# Side-chain swaps in a nanobody against Bacillaceae oligoribonuclease

Target, oligoribonuclease from Bacillaceae: MSQRDSKDHVNKKEAAKKEPTYNKSELVTNANAAFNVSPEVVVGALNSFEKEIFTVDEVKSAINKFMKRKV

Starting nanobody, numbered sequentially along the chain: QVQLQESGGGLVQAGGSLRLSCAASGSTSSFAYMGWYRQAPGKEREFVAAINLVGVTKYADSVKGRFTISRDNAKNTVYLQMNSLKPEDTAVYYCAVSALTLTGREYWGQGTQVTVSS

Computed backbone of the complex, before any changes:
């Protein structure tokens, strides 16, 4: 049941489903359990972003990109 | 506090299938990993399967190819699909989760009985 699509013109928010999001500090603290990486990798992967809340796909992509650029 | 609600256990004939579910609720709704352990009478508790936040899985050798773990992050629920069950799979199955918090506490369910008859 998707829907509370009842009201129309009333400034409606999209009924789109939202992916779960996660706080950066908790992601860093749980880096090993959540992603099998060190906390430093999560810090490095996410440090350039201007936000503190991430989806799983964002974190996964950022970690992969960071690991490829690491020297 | 985290509360775990396990379901799906029961009696099944060898070769059959069961699907275990464990829904986590409470003051935190985010988990770094979720998994399953089991303990047969007279034996030590053993690891069965686990899945981390990004979907990477790990299985005990004794269940590879027969059991599949999955999770639904939106529902904070972990599943264990058990196929091709054998009498040696008979055990109490425990759900275990690690909170995605600064403390990272682990929480355990009360267990659900799985009995596989020949």
């Amino acid at each position: 049941m998707s829907q509370r699509d009842s009201k129309d013109h009333v400034n409606k928010k999209e009924a789109a489903k939202k992916e779960p999001t996660y706080n950066k500090s908790e992601l860093v603290t749980n880096a090993n359990a959540a992603f099998n990486v060190s906390p430093e990798v999560v810090v490095g992967a996410l440090n350039s972003f201007e936000k503190e809340i991430f989806t799983v796909d964002e974190v996964k992509s950022a970690i992969n990109k960071f690991m490829k650029r690491k020297v | 506090q985290v509360q775990l609600q396990e379901s799906g256990g029961g009696l099944v004939q060898a070769g059959g299938s069961l699907r275990l579910s464990c829904a986590a609720s409470g003051s935190t709704s985010s988990f770094a990993y979720m998994g399953w352990y089991r303990q047969a009478p007279g034996k030590e508790r053993e690891f069965v399967a686990a899945i981390n936040l990004v979907g990477v899985t790990k299985y005990a050798d004794s269940v590879k190819g027969r059991f599949t773990i999955s999770r639904d992050n939106a529902k904070n629920t972990v599943y264990l699909q058990m196929n091709s069950l054998k009498p040696e799979d008979t055990a109490v199955y425990y759900c275990a989760v690690s909170a995605l918090t600064l403390t990272g506490r682990e929480y355990w369910g009360q267990g659900t009985q799985v009995t596989v008859s020949s």

All structures and binding effects described here come from computation rather than measurement.

## 1. L100H

The predicted effect of L100H is negative. In the binder's CDR3, Leu100 rests against target Tyr22, Glu26 and Asn30, whereas the histidine variant cannot be placed reliably. A flat, polar ring may fit this patch less well than leucine does.

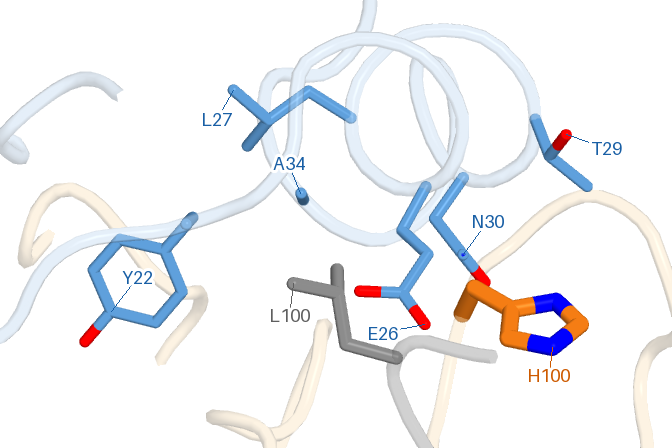
L100H on the earlier pose near target Tyr22, Glu26 and Asn30, with the old side chain gray, the new one orange and target residues blue. Only one of the repeated predictions is pictured each time, with dashes for its possible hydrogen bonds; the text follows the consensus of the predictions, so the two can differ.

## 2. A32H + Y33L + L53V

Together these swaps have a negative predicted effect. The binder's Ala32 (CDR1) lies against target Asn30, Ala33 and Ala34, while its Tyr33 only grazes Ala33. Leu53 (CDR2) contacts target Tyr22, Ala34, Phe35 and Val56 and shares a backbone hydrogen bond with Ala34. The variant's pose is uncertain; histidine may crowd the surface, or valine may fall short of it.

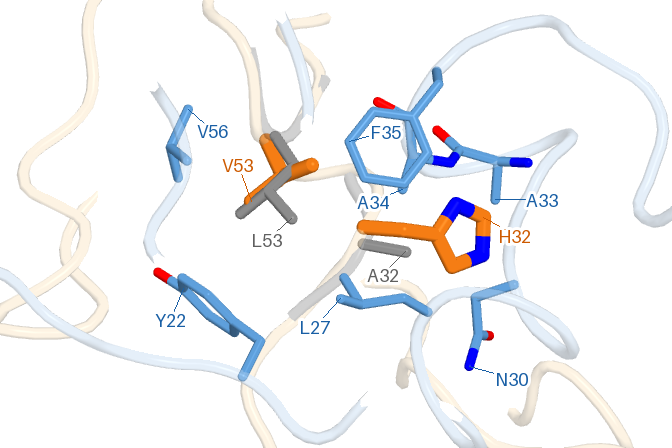
L53V and A32H on the earlier pose, with target Asn30, Ala34, Phe35 and Val56.

## 3. S30W

For S30W, the predicted effect is neutral. Binder Ser30 in CDR1 touches target Tyr22. In a shifted pose, tryptophan reaches target Glu19, Pro20 and Val56, and its backbone hydrogen-bonds to Tyr22. The binder also gains contacts with target Asn36 and Leu27. There appears to be room for bulk, but the added contacts bring no clear benefit, and the starting design remains the running best.

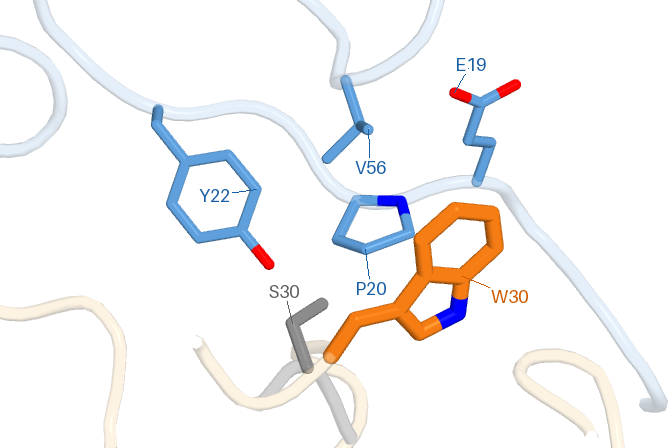
S30W with target Glu19, Pro20, Tyr22 and Val56, the old binder laid onto the new pose.

## 4. N52I + L53M + T101N

This combination is predicted to have a negative effect. Binder Asn52 hydrogen-bonds to the backbone of target Ala34, which an isoleucine side chain cannot do. The swaps also replace the well-embedded Leu53 and Thr101, whose backbone bonds to target Asn30. No dependable pose emerges to separate their contributions.

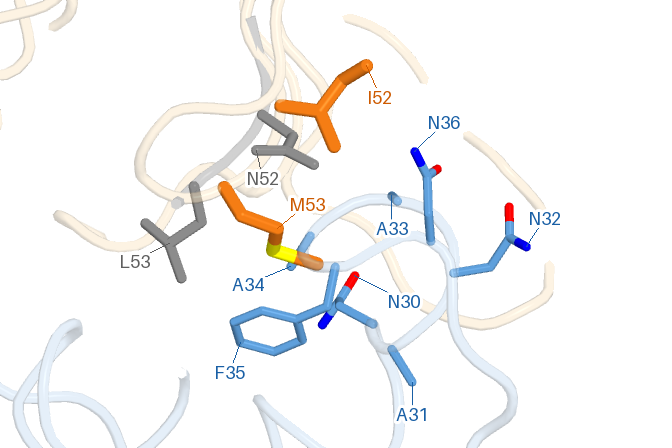
L53M and N52I on the earlier pose, near target Ala33, Ala34, Phe35 and Asn36.

## 5. L100T

L100T has a negative predicted effect and leaves the binding mode unresolved. Threonine is shorter and more polar than leucine, so it probably covers target Tyr22, Glu26 and Asn30 less well. Like histidine, it points to a need for nonpolar contact here.

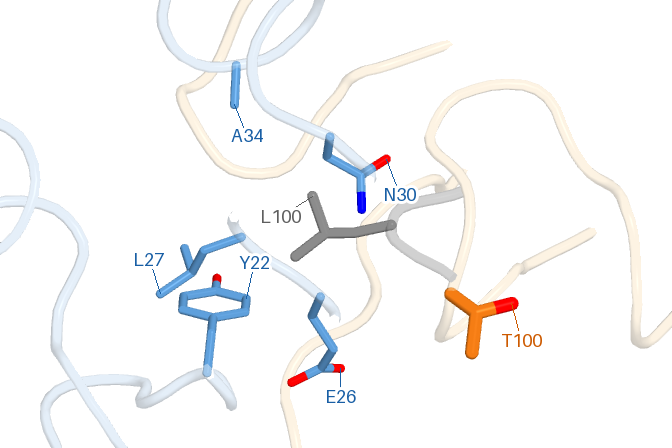
L100T beside target Tyr22, Glu26 and Asn30.

## 6. S30A + A32V + S98P

The prediction for these three swaps is negative, with no trustworthy pose. Binder Ser30 touched target Tyr22, and Ser98 had no stable contact. Valine may be too wide where Ala32 meets target Asn30, Ala33 and Ala34, although proline could equally distort CDR3.

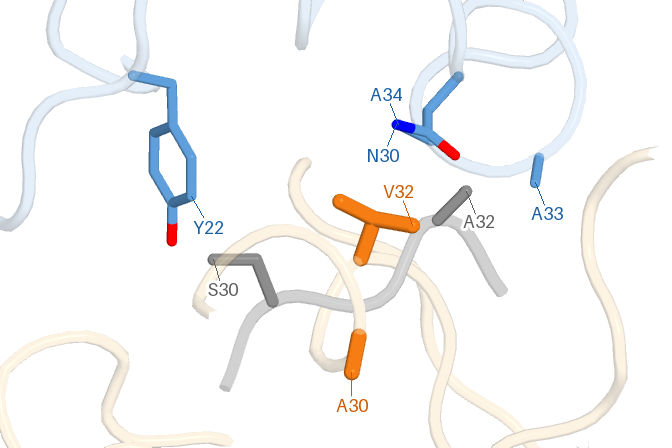
A32V and S30A with target Tyr22, Asn30, Ala33 and Ala34.

## 7. Y33T

With Y33T, the predicted effect is positive. The binder's tyrosine in CDR1 only brushed target Ala33, but threonine hydrogen-bonds to that residue's backbone. A hydroxyl on a short side chain seems better placed to reach the helix than one at the tip of a ring. This design becomes the running best.

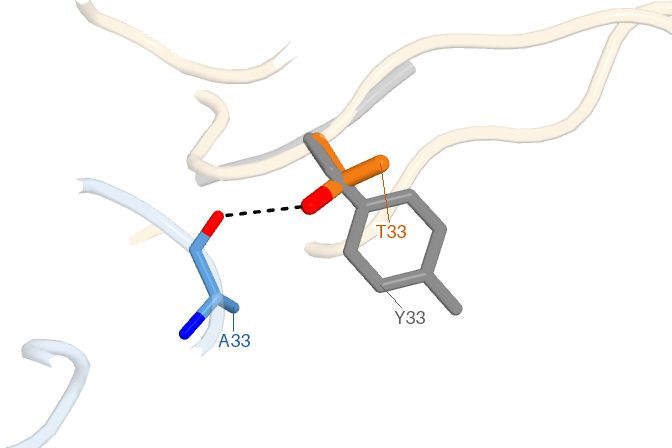
Y33T beside target Ala33.

## 8. T33L + N52L + L53K + L100Q

The predicted effect is strongly negative. Leucines at binder positions 33 and 52 cannot make the side-chain hydrogen bonds to the backbone of target Ala33 and Ala34. Meanwhile, lysine and glutamine replace leucines that cover largely nonpolar surface. The variant cannot be positioned with confidence, plausibly because polar and nonpolar groups are both misplaced.

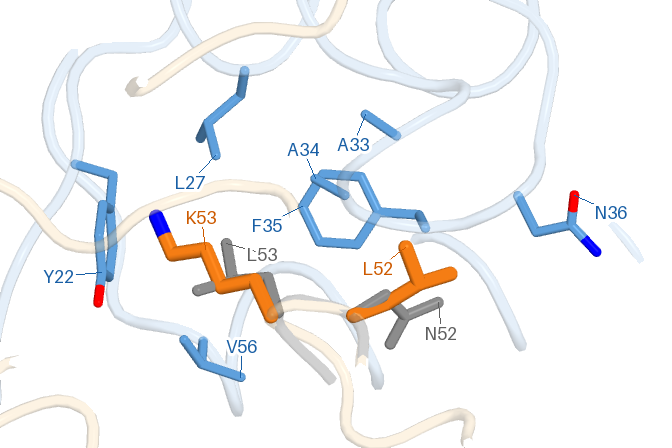
L53K and L52 from the N52L swap on the earlier pose, with target Tyr22, Ala34, Phe35 and Val56.

## 9. T101R

T101R gives a negative predicted effect and an uncertain pose. Binder Thr101 bonds to target Asn30 through its backbone, which arginine could in principle also do, so the contacts do not explain the loss. The long, charged side chain may disturb the seating of CDR3.

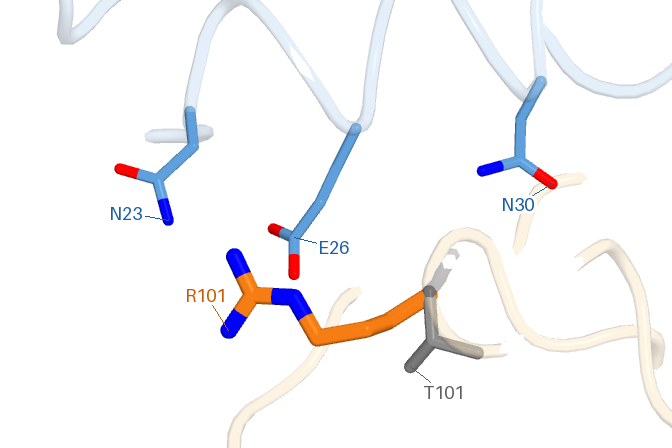
T101R on the earlier pose near target Asn23, Glu26 and Asn30.

## 10. S30A + N52Y + L100F + L102P

Here the predicted effect is large and negative, and no reliable complex results. Rings replace binder Asn52, against target Ala34, and Leu100, against Tyr22 and Asn30. Proline restricts the backbone where Leu102 met target Ser25 and Glu26. Crowding or loop strain could be responsible, but no swap is isolated.

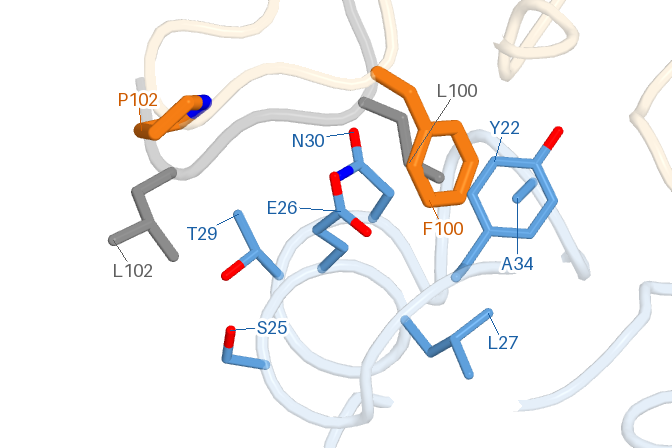
L100F and L102P with target Tyr22, Ser25, Glu26 and Asn30.

## 11. S30G + L53F + T101I + G104S

A strongly negative effect is predicted for this set, whose pose is unresolved. Glycine removes the binder side chain beside target Tyr22, and phenylalanine may overfill Leu53's site against target Ala34, Phe35 and Val56. The other swaps alter CDR3 near target Asn30, which Thr101 bonds to and Gly104 skims.

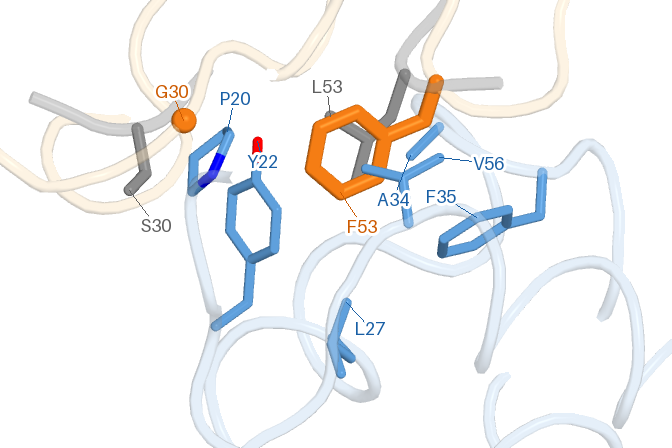
L53F and S30G with target Tyr22, Ala34, Phe35 and Val56.

## 12. T33I + V54I + L100I

The three isoleucines have a negative predicted effect. Binder Ile54 keeps valine's contacts with target Phe35 and Lys60, and Ile100 keeps Tyr22 and Asn30 while adding Glu26. Ile33 touches target Ala33 but lacks threonine's hydrogen bond. That loss is a plausible cause, though the changed shapes at 54 and 100 may also matter.

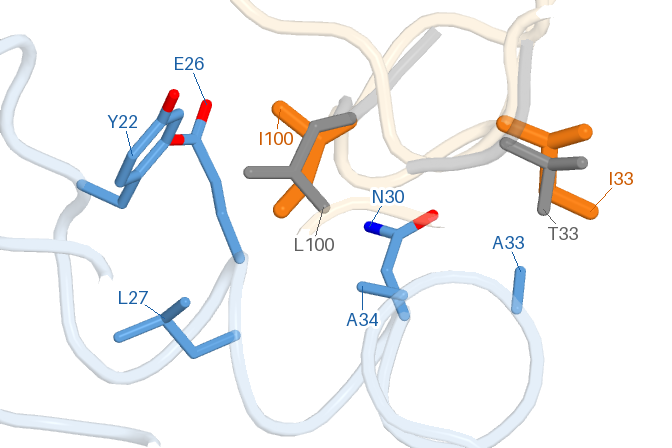
L100I and T33I with target Tyr22, Glu26, Asn30 and Ala33.

## 13. S30L + G55D + L102Q

The net predicted effect is neutral. Binder Leu30 reaches target Val56 and bonds through its backbone to Tyr22, while Leu53 gains a backbone bond to target Lys60 but leaves Tyr22. Binder Thr33 and Asn52 lose their hydrogen bonds, Gln102 makes only glancing contact, and Asp55 makes no steady one. Gains and losses appear to cancel, and the Y33T design remains the running best.

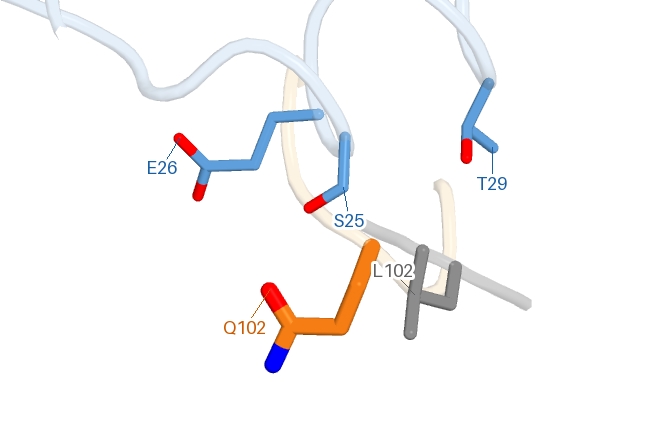
L102Q beside target Ser25, Glu26 and Thr29.

## 14. V56S + S98K + L102Q + R105E

These swaps produce a positive predicted effect. Binder Lys98 lies against target Ala33, which serine scarcely reached. Gln102 trades leucine's contacts with target Ser25 and Glu26 for a hydrogen bond to Thr29, suiting this polar stretch of helix. Binder positions 56 and 105 have no steady contact before or after. Since L102Q also appeared in the neutral trial 13, the credit stays with the set, and all four enter the running best.

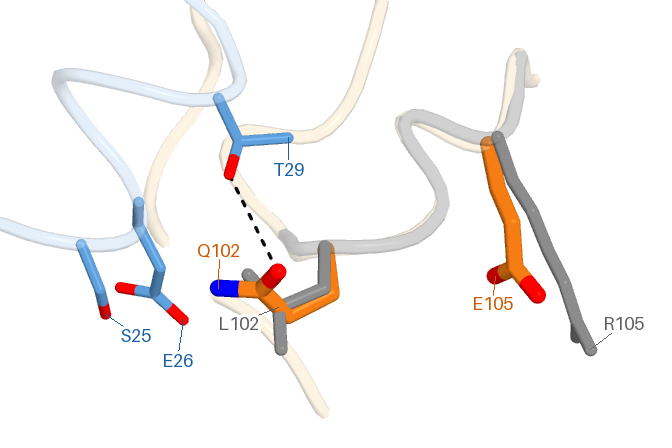
L102Q and R105E, with target Ser25, Glu26 and Thr29.

## 15. S30L + G55D + G104S

The predicted effect is positive. Binder Leu30 again contacts target Val56 and makes a backbone bond to Tyr22, and Ser29 gains a hydrogen bond to Tyr22. Ser104 bonds to target Asn30, which glycine only skimmed, while Asp55 has no steady partner. These gains seem to outweigh losses that include binder Asn52's bond to Ala34 and Leu53's contact with Tyr22.

S30L and G55D were both in trial 13, so Ser104 or the changed background may make the difference. All three swaps join the running best.

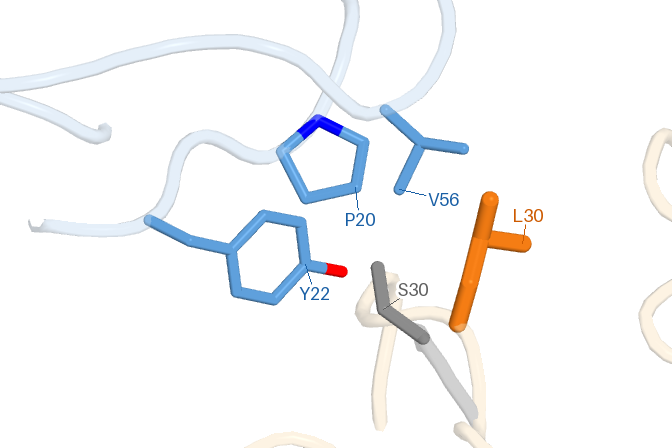
S30L with target Pro20, Tyr22 and Val56, the old binder laid onto the new pose.

## 16. T28I + S29G + A32L + L53M

For this group the prediction is strongly negative, and the pose becomes unreliable. Glycine removes the hydroxyl with which binder Ser29 bonds to target Tyr22, and leucine may crowd Ala32's place against Asn30 and Ala34. Methionine replaces Leu53 on target Phe35 and Val56. Binder Thr28 had only brushed Pro20.

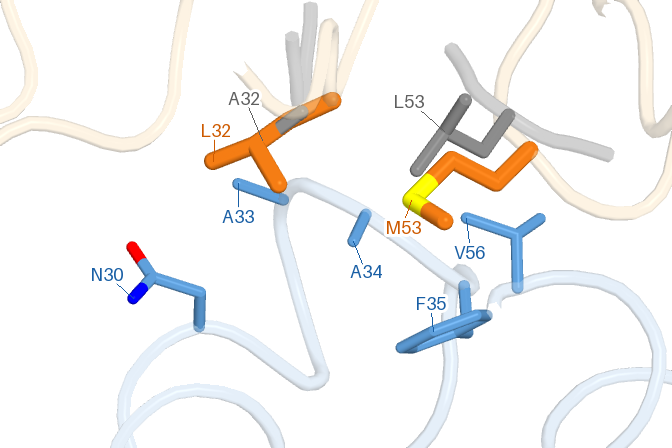
L53M and A32L with target Asn30, Ala34, Phe35 and Val56.

## 17. S29R + L53S + L100F + S104T

The predicted effect is strongly negative. Binder Arg29 exchanges a hydrogen bond to target Tyr22 for packing against it and a salt bridge with Glu26. Phe100 spreads onto target Leu27, Ala34, Phe35 and Val56. However, Ser53 loses Val56 and the bond to Lys60, and Thr104 loses the bond to Asn30. The new contacts apparently fail to compensate.

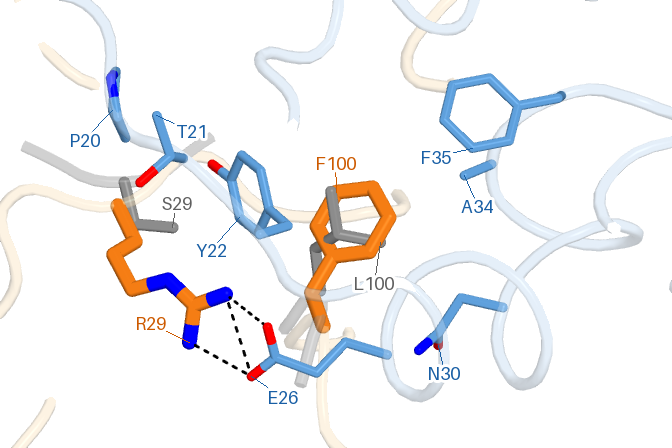
L100F and S29R with target Tyr22, Glu26, Asn30 and Phe35.

## What the predictions favor

The best design overall comes from trial 15 and carries S30L + Y33T + G55D + V56S + S98K + L102Q + G104S + R105E. Its predicted binding is far better than that of the start, with moderate confidence in the modelled interface.

Final sequence: QVQLQESGGGLVQAGGSLRLSCAASGSTSLFATMGWYRQAPGKEREFVAAINLVDSTKYADSVKGRFTISRDNAKNTVYLQMNSLKPEDTAVYYCAVKALTQTSEEYWGQGTQVTVSS

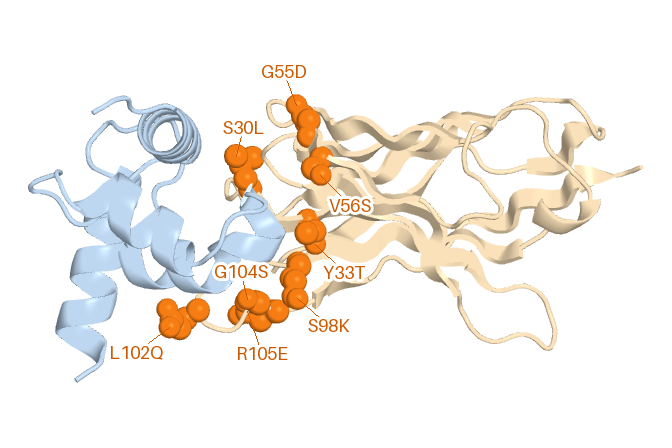
The final complex, with the target pale blue, the binder pale orange and side chains that differ from the start as orange spheres.

The predictions favor a nonpolar center: binder Leu53 against target Ala34, Phe35 and Val56, Val54 against Phe35 and Lys60, and Leu100 against Tyr22 and Asn30. Beside them, position 32 appears to need alanine's small size, while position 30 accepts a larger hydrophobic residue that reaches target Val56.

Around this center they favor modestly sized polar side chains. Binder Ser29 bonds to target Tyr22, Asn52 and Ser56 to Asn36, Gln102 to Ser25 and Thr29, and Ser104 to Asn30, which also bonds to the backbone of Thr101. Threonine at binder position 33 is the only gain isolated by a single swap, although in the final model it rests on target Ala33 without its earlier hydrogen bond.

The clearest swaps to avoid are histidine or threonine at binder position 100 and arginine at 101, each unfavorable on its own. Replacing Leu53 or Asn52, enlarging Ala32 and putting proline into CDR3 also look unfavorable, but were tested only in combination. Added contacts alone do not ensure better predicted binding.